Substitutions in a nanobody modelled against the FAD assembly factor SdhE

The starting design is a 126-residue nanobody (VHH) that sets all three of its CDR loops against helices and adjoining loops of SdhE from Burkholderiales. All structures and binding outcomes described here are computational predictions, not measurements.

Target sequence: MQTAAELAQPISERALSKLKWRCRRGLLENDLFIARFFERHESRMTNGQAGAMETLMDLSDNDLLDLLLRRKEPEPAWAGAEVVELLQLMRTDGAQRPATSVSSSPS

Starting design: AVQLQASGGGFVQPGGSLRLSCAASGFTSRHARMGWFRQAPGKEREFVSAIFWKSGRAYYADSVKGRFTISRDNSKNTVYLQMNSLRAEDTATYYCARHEHRSGGLGFSESHFDVWGQGTQVTVSS

This is the structural model for those sequences.
């Protein structure tokens, strides 16, 4: 198990490449969330975030999609703080978000 | 159809060790979760340990953490529970179970597992 300091360090290039390969899914909507996350965050990704992503990748496509779409919430039995935080990033940055606050707002 | 066969139970003295096995026949999805539960007479079945098949990531009830280790062998479609430092309180029938997304729950409660093996008895006694 990695120490707190090791978890905060940036992921190595080799580990990132392996992670991206392991994160390939068969459900397009999941793949879009995952691709957008890497596009936005991979340059600053930590070892802790990589571990959290691998935890989410243990889930089936349907369970993962339900989490990404906020239809279900992660359970404490397997989802620690970094998993919850990573999921939040994926939900807000990697999703086609609901329309921003009401359409009557000035654009 | 998936069938689970649990084995390896027996009599052991306090402080001893036992290794349980759960062989799965039939296909087990790489996203399956495998688990061990136990039930002592007059008590509800309780969660002991779980493992995600794909990664091998493991989880434990507080009462067994540090003493029990769950693992899996992909080539044998088998999950193991290594039980060390056994106590009288560990005496129970141990059941292995699989979850493959047939319920709406994502946790490790009994209702979240859809296939169950027959039990194997573990008795810890001096």

Residues are numbered sequentially along each chain, not by an antibody scheme. The binder's CDR2 faces an acidic patch formed by target E54 and D58, while H31 in CDR1 lies on target L59 and S60. In CDR3, L106 nestles among target D63, L67, K72 and W78. Binder F52, Y59 and F108 also gather around that tryptophan. Each design below is made from, and compared with, the current lead, initially this starting design.

The first design is R33L/G107N. Binder R33 only grazes target D63 and W78, and binder G107 only grazes target E75. The variant is predicted to be a far worse binder than the current lead and is set aside. It has no reliable placement on the target, and the effects of the two substitutions cannot be separated.

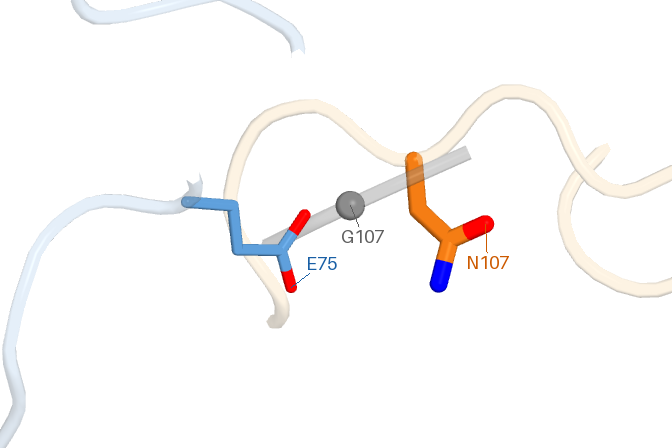
G107N near target E75, with the old residue in gray, the new one in orange and target residues in blue. Only one of the repeated predictions is pictured each time, with dashes for its possible hydrogen bonds; a bond that most other predictions lack is treated as absent in the text.

L106H replaces the leucine that rests against target D63, L67, K72 and W78 and forms a backbone hydrogen bond with W78. For predicted binding, the substitution is harmful, and leucine stays. No dependable bound arrangement emerges. A polar imidazole probably substitutes poorly for an aliphatic side chain beside the nonpolar surfaces of target L67 and W78.

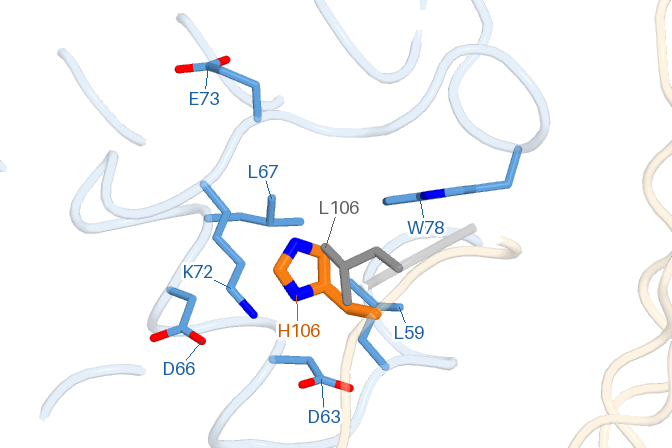
L106H among target residues including D63, L67, K72 and W78.

K54R/H101G alters two loops. Binder K54 hydrogen-bonds to the backbone of target M57 and lies near the positive charge of target R25, while binder H101 hydrogen-bonds to target S60 and contacts N62. The mutant looks like an improvement in the prediction and becomes the current lead. R54 forms salt bridges with target E54 and D58, hydrogen-bonds to the E54 backbone and leans on M57, although it approaches another positive residue, target R22. G101 makes no persistent contact. The broad guanidinium group plausibly explains the gain by engaging both carboxylates, but neither substitution is tested alone.

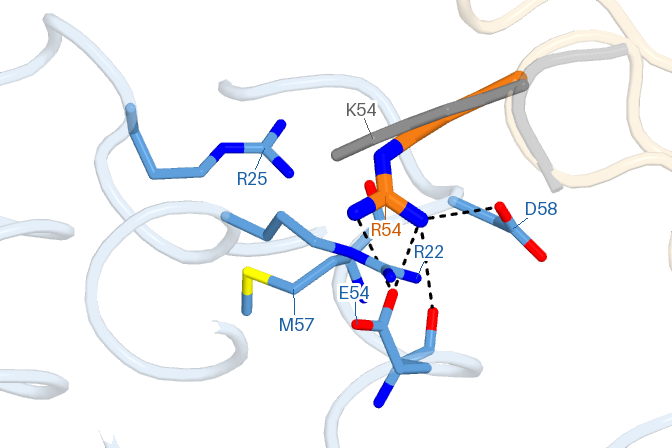
K54R with target R22, R25, E54, M57 and D58.

R57H/F108L changes an arginine that touches target T55 and pairs with D58, together with a phenylalanine lying on target A77 and W78. When the pair is modelled, the complex is strongly destabilized, and neither substitution is kept. The binder cannot be placed with confidence. Loss of the positive charge, of the aromatic face, or of both could be responsible.

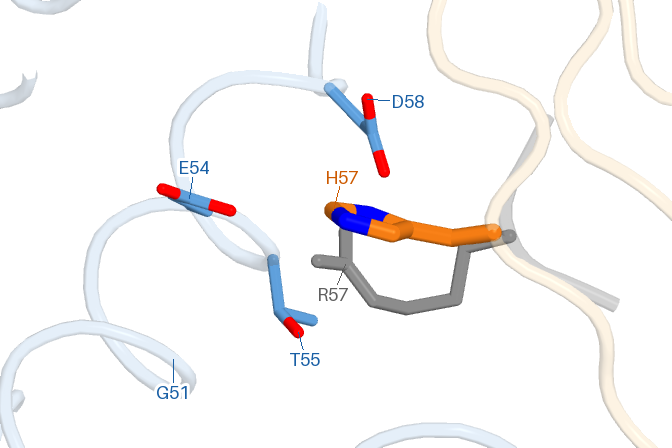
R57H with target G51, E54, T55 and D58.

G107R puts a long, charged side chain on a CDR3 glycine that only brushes target E75 and W78. This variant is predicted to bind far less well than the current lead and is dropped. No convincing complex forms, despite the nearby carboxylate of target E75. The glycine may matter for the shape of the loop more than for its own contacts.

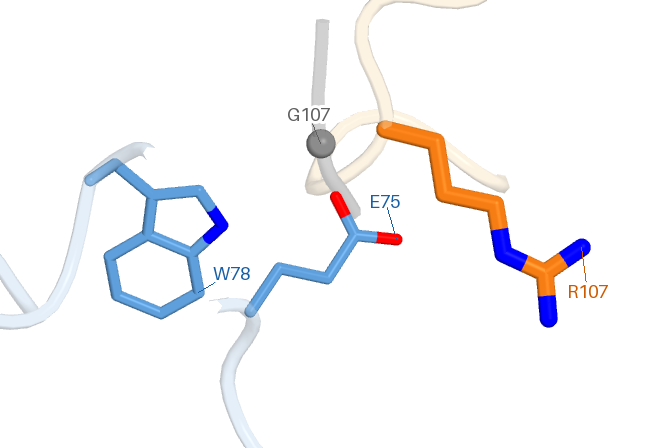
G107R beside target E75 and W78.

G107V places a compact, branched, nonpolar side chain at the same position, on the fringe of target E75 and W78. For computed binding, it is very harmful, so glycine remains. Again there is no reliable bound geometry. Arginine, valine and, in a pair, asparagine all give this result, suggesting that the loop between binder L106 and F108 needs the small size or backbone freedom of glycine.

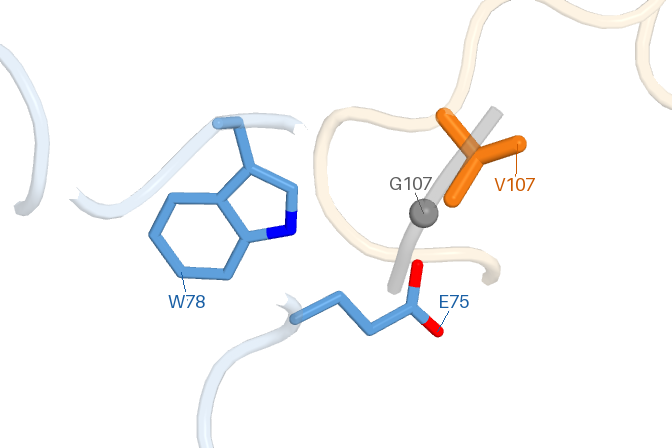
G107V beside target E75 and W78.

H31Y exchanges the CDR1 histidine that hydrogen-bonds to the backbone of target D58 and L59 and rests on L59 and S60. In the prediction the mutant is a step forward, and it becomes the current lead. Y31 gives up those hydrogen bonds but keeps the packing and extends it to target R25. The larger ring probably covers this loop surface more fully, outweighing the lost polar contacts.

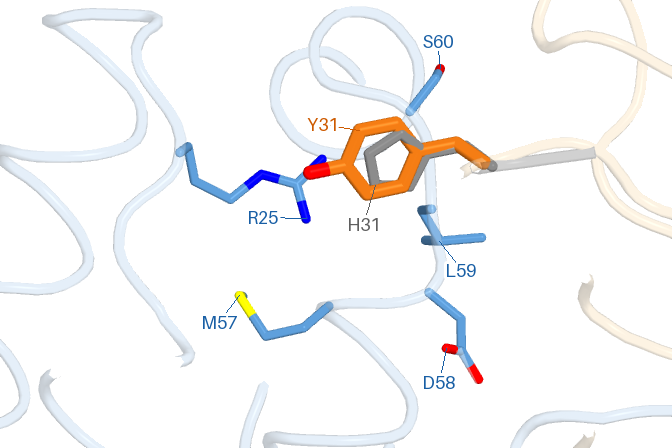
H31Y with target R25, M57, D58, L59 and S60.

Y31W/S103W introduces two tryptophans, one for the tyrosine on target R25, L59 and S60, and one for a CDR3 serine with no lasting target contact. The modelled complex is greatly destabilized, and the current lead stands. W31 keeps the tyrosine's partners and adds target D58, while W103 finds no steady partner. Binder R33 gains a salt bridge to target D63 and binder L106 reaches target L59. However, binder F52 loses L59, and binder R54 loses its salt bridge to target E54 and its packing on M57. The added bulk may shift CDR2 on the target, though which tryptophan would do so is unclear.

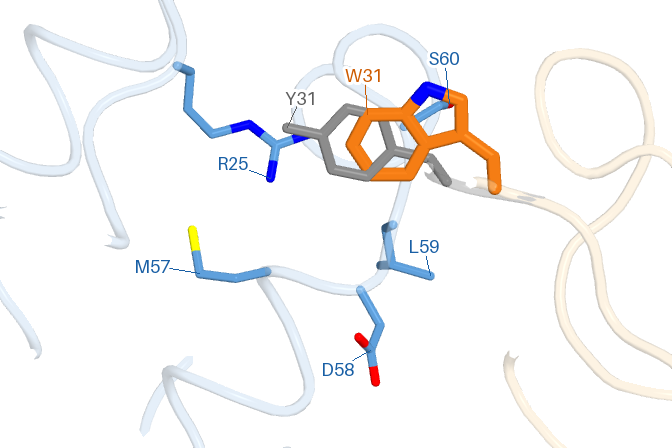
Y31W with target R25, M57, D58, L59 and S60.

F52M/R57H changes two CDR2 residues: the phenylalanine against target D58, L59 and W78, and the arginine paired with D58. The variant is expected to be a worse binder than the current lead and is not retained. M52 touches only D58. H57 hydrogen-bonds to D58 and contacts target E54 and T55, while binder S55 loses its backbone hydrogen bond to D58. New contacts from binder Y31 to target R25 and D58, and from binder R33 to target D63, do not compensate. The likely costs are the aromatic packing and the salt bridge, in unknown proportion.

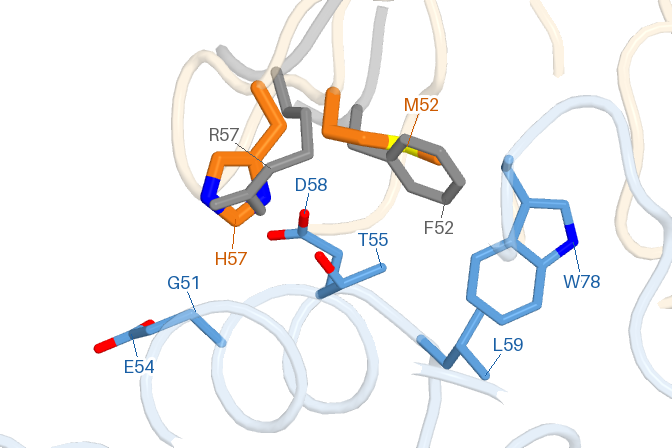
F52M and R57H with target residues including E54, T55, D58, L59 and W78.

Y59F removes only the hydroxyl from a binder tyrosine that lies against target W78. For predicted binding, the substitution is severely harmful, and tyrosine is kept. F59 still contacts W78, binder Y31 gains interactions with target R25 and D58, and binder R33 pairs with target D63. The hydroxyl appears to matter, but the contacts do not explain why.

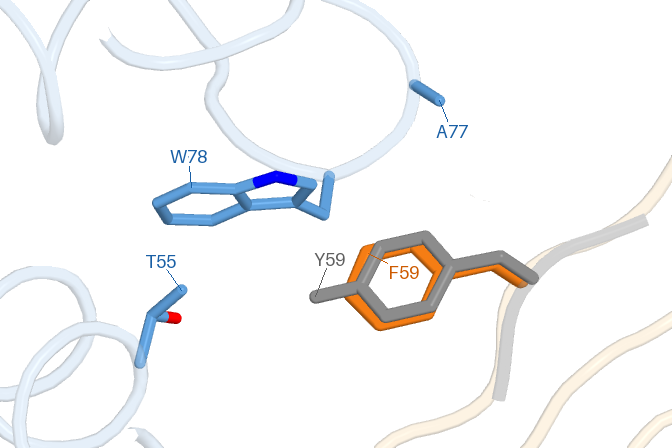
Y59F with target T55, A77 and W78.

S55R replaces a small CDR2 residue that hydrogen-bonds to target D58 through both backbone and side chain. The mutant looks like a large step backward in the prediction and is discarded. R55 forms salt bridges with target E54 and D58, but binder R54 loses its own bridges to both, along with its packing on target M57. Links also appear from binder R33 to target D63 and from the binder G107 backbone to target E75. The adjacent arginines seem to compete for the same carboxylates, so the extra charge displaces an existing interaction.

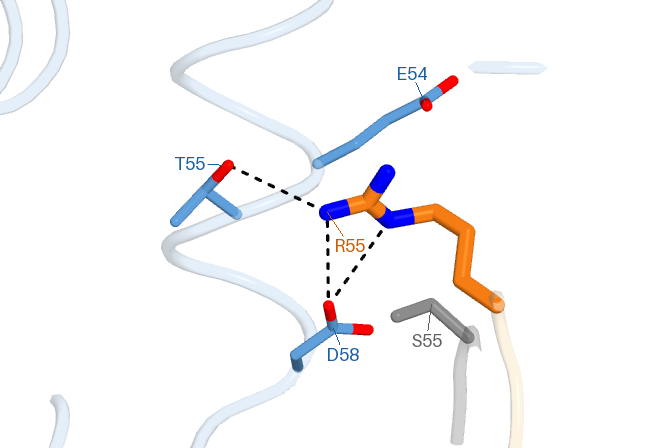
S55R with target E54, T55 and D58.

F52K puts a lysine in place of the ring that contacts target D58, L59 and W78. When it is modelled, the complex is sharply destabilized, and phenylalanine stays. No trustworthy binding mode is found. Although D58 is close, the result with methionine and now lysine is consistent with a site that prefers an aromatic ring to a flexible chain, and partly burying a charge may add a further cost.

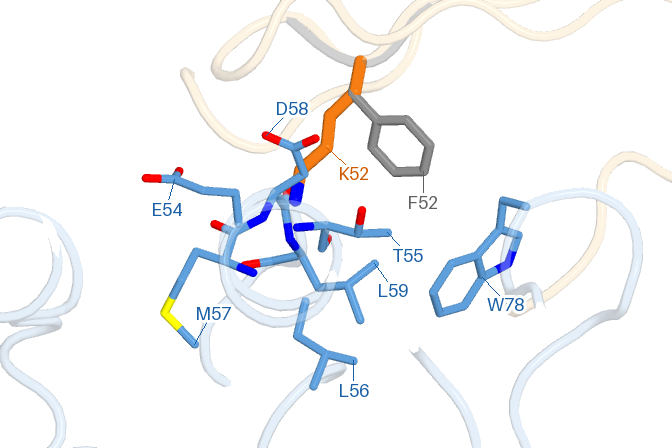
F52K, laid onto the earlier design's pose, with target residues including D58, L59 and W78.

R57N/S103W replaces the arginine salt-bridged to target D58 and the CDR3 serine that lacks a steady partner. The variant is predicted to be a much poorer binder than the current lead and is not carried forward. N57 offers D58 a neutral hydrogen bond, W103 again makes no lasting contact, and binder F52 loses touch with target L59. Every design lacking R57 fares worse, which suggests that its charge matters, but each also carries a second substitution.

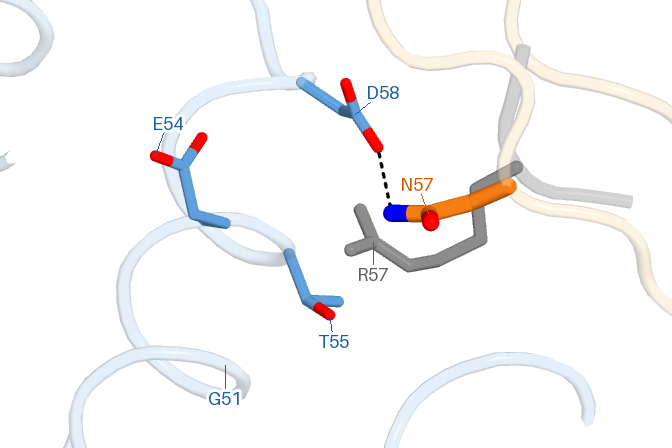
R57N with target G51, E54, T55 and D58.

H112D introduces an acid at a CDR3 position that only skims target E75. For computed binding, the substitution is beneficial, and this design becomes the current lead. D112 has no persistent target contact, and the backbone hydrogen bond from binder G104 to target K72 disappears. The contacts do not account for the gain, though an indirect effect on CDR3 conformation is possible.

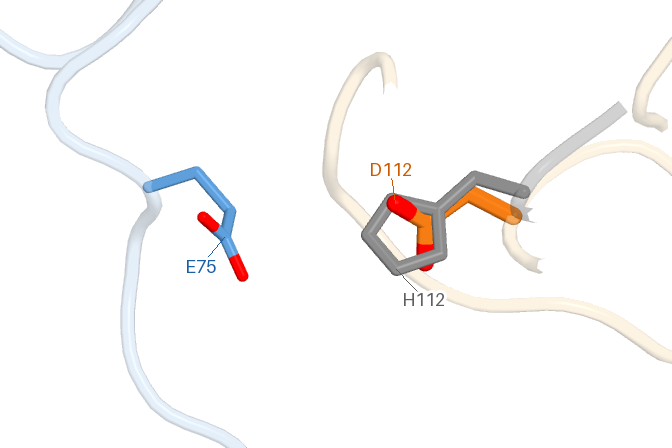
H112D near target E75.

R54L exchanges the arginine that bridges target E54 and D58, rests on M57 and hydrogen-bonds to the backbones of R22 and E54, while lying close to the charge of R22. The mutant is a predicted step backward, and arginine is retained. L54 makes only glancing contact with target M57 and D58, and binder H99 loses a hydrogen bond to target D63. Binder Y31 adds interactions with target R25 and D58, as does binder R102 with target N62. The arginine's polar network is apparently worth more than relief from repulsion by R22.

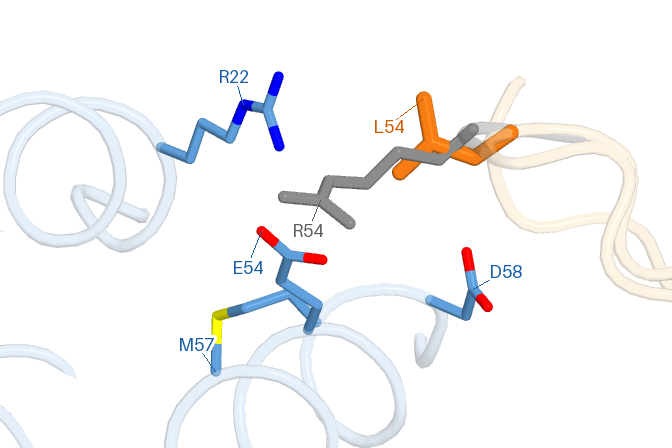
R54L with target R22, E54, M57 and D58.

Y31W, now on its own, enlarges the ring lying on target R25, L59 and S60. The modelled complex is destabilized, and tyrosine remains. W31 again adds target D58, and binder L106 gains packing on target W78. Binder R54 no longer lies near the charge of target R22, but it loses its hydrogen bond to the target E54 backbone. Both W31 designs disturb R54, suggesting that tyrosine fills this site better than histidine while tryptophan overfills it.

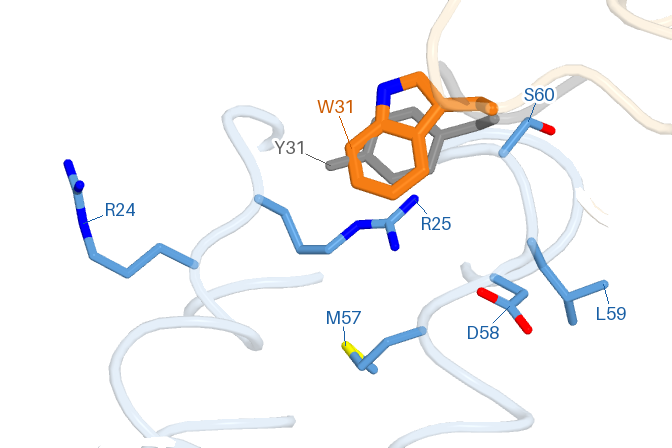
Y31W with target R24, R25, M57, D58, L59 and S60.

The best design overall carries H31Y/K54R/H101G/H112D. It is predicted to bind far better than the starting design, and its interface is modelled with confidence.

Final design: AVQLQASGGGFVQPGGSLRLSCAASGFTSRYARMGWFRQAPGKEREFVSAIFWRSGRAYYADSVKGRFTISRDNSKNTVYLQMNSLRAEDTATYYCARHEGRSGGLGFSESDFDVWGQGTQVTVSS

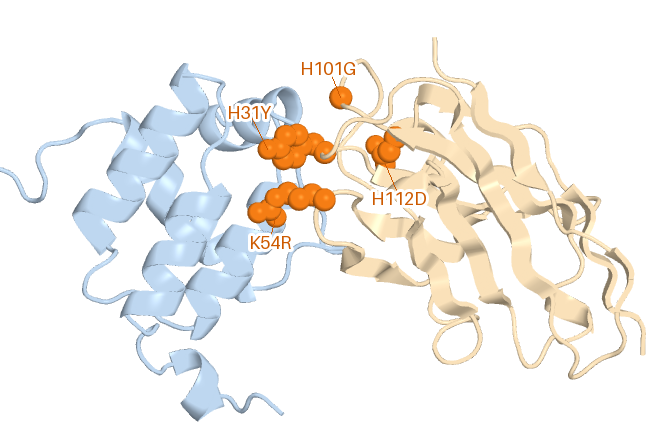
The whole final complex, with the target in pale blue, the binder in pale orange and side chains that differ from the start as orange spheres.

The predictions favor a binder that meets the acidic patch at target E54 and D58 with well-placed positive charge: arginine at binder position 54 and probably at 57, with a small, hydrogen-bonding serine at 55. Around target W78 they favor phenylalanine at binder position 52, tyrosine with its hydroxyl at 59 and, less certainly, phenylalanine at 108. Leucine at 106 suits the neighboring surface of target D63, L67 and K72, with binder H99 supplying a hydrogen bond to D63. Tyrosine at 31 is the best of the rings tried against target R25, L59 and S60. Aspartate at 112 is favored without a steady contact, whereas glycine at 101 is supported only in combination with R54.

The predictions argue against a side chain at binder position 107, another arginine at 55, tryptophan at 31, leucine at 54, and polar or charged replacements at 52 and 106. Additional contacts are not enough in themselves, particularly when they displace the binder's R54 from the acidic patch.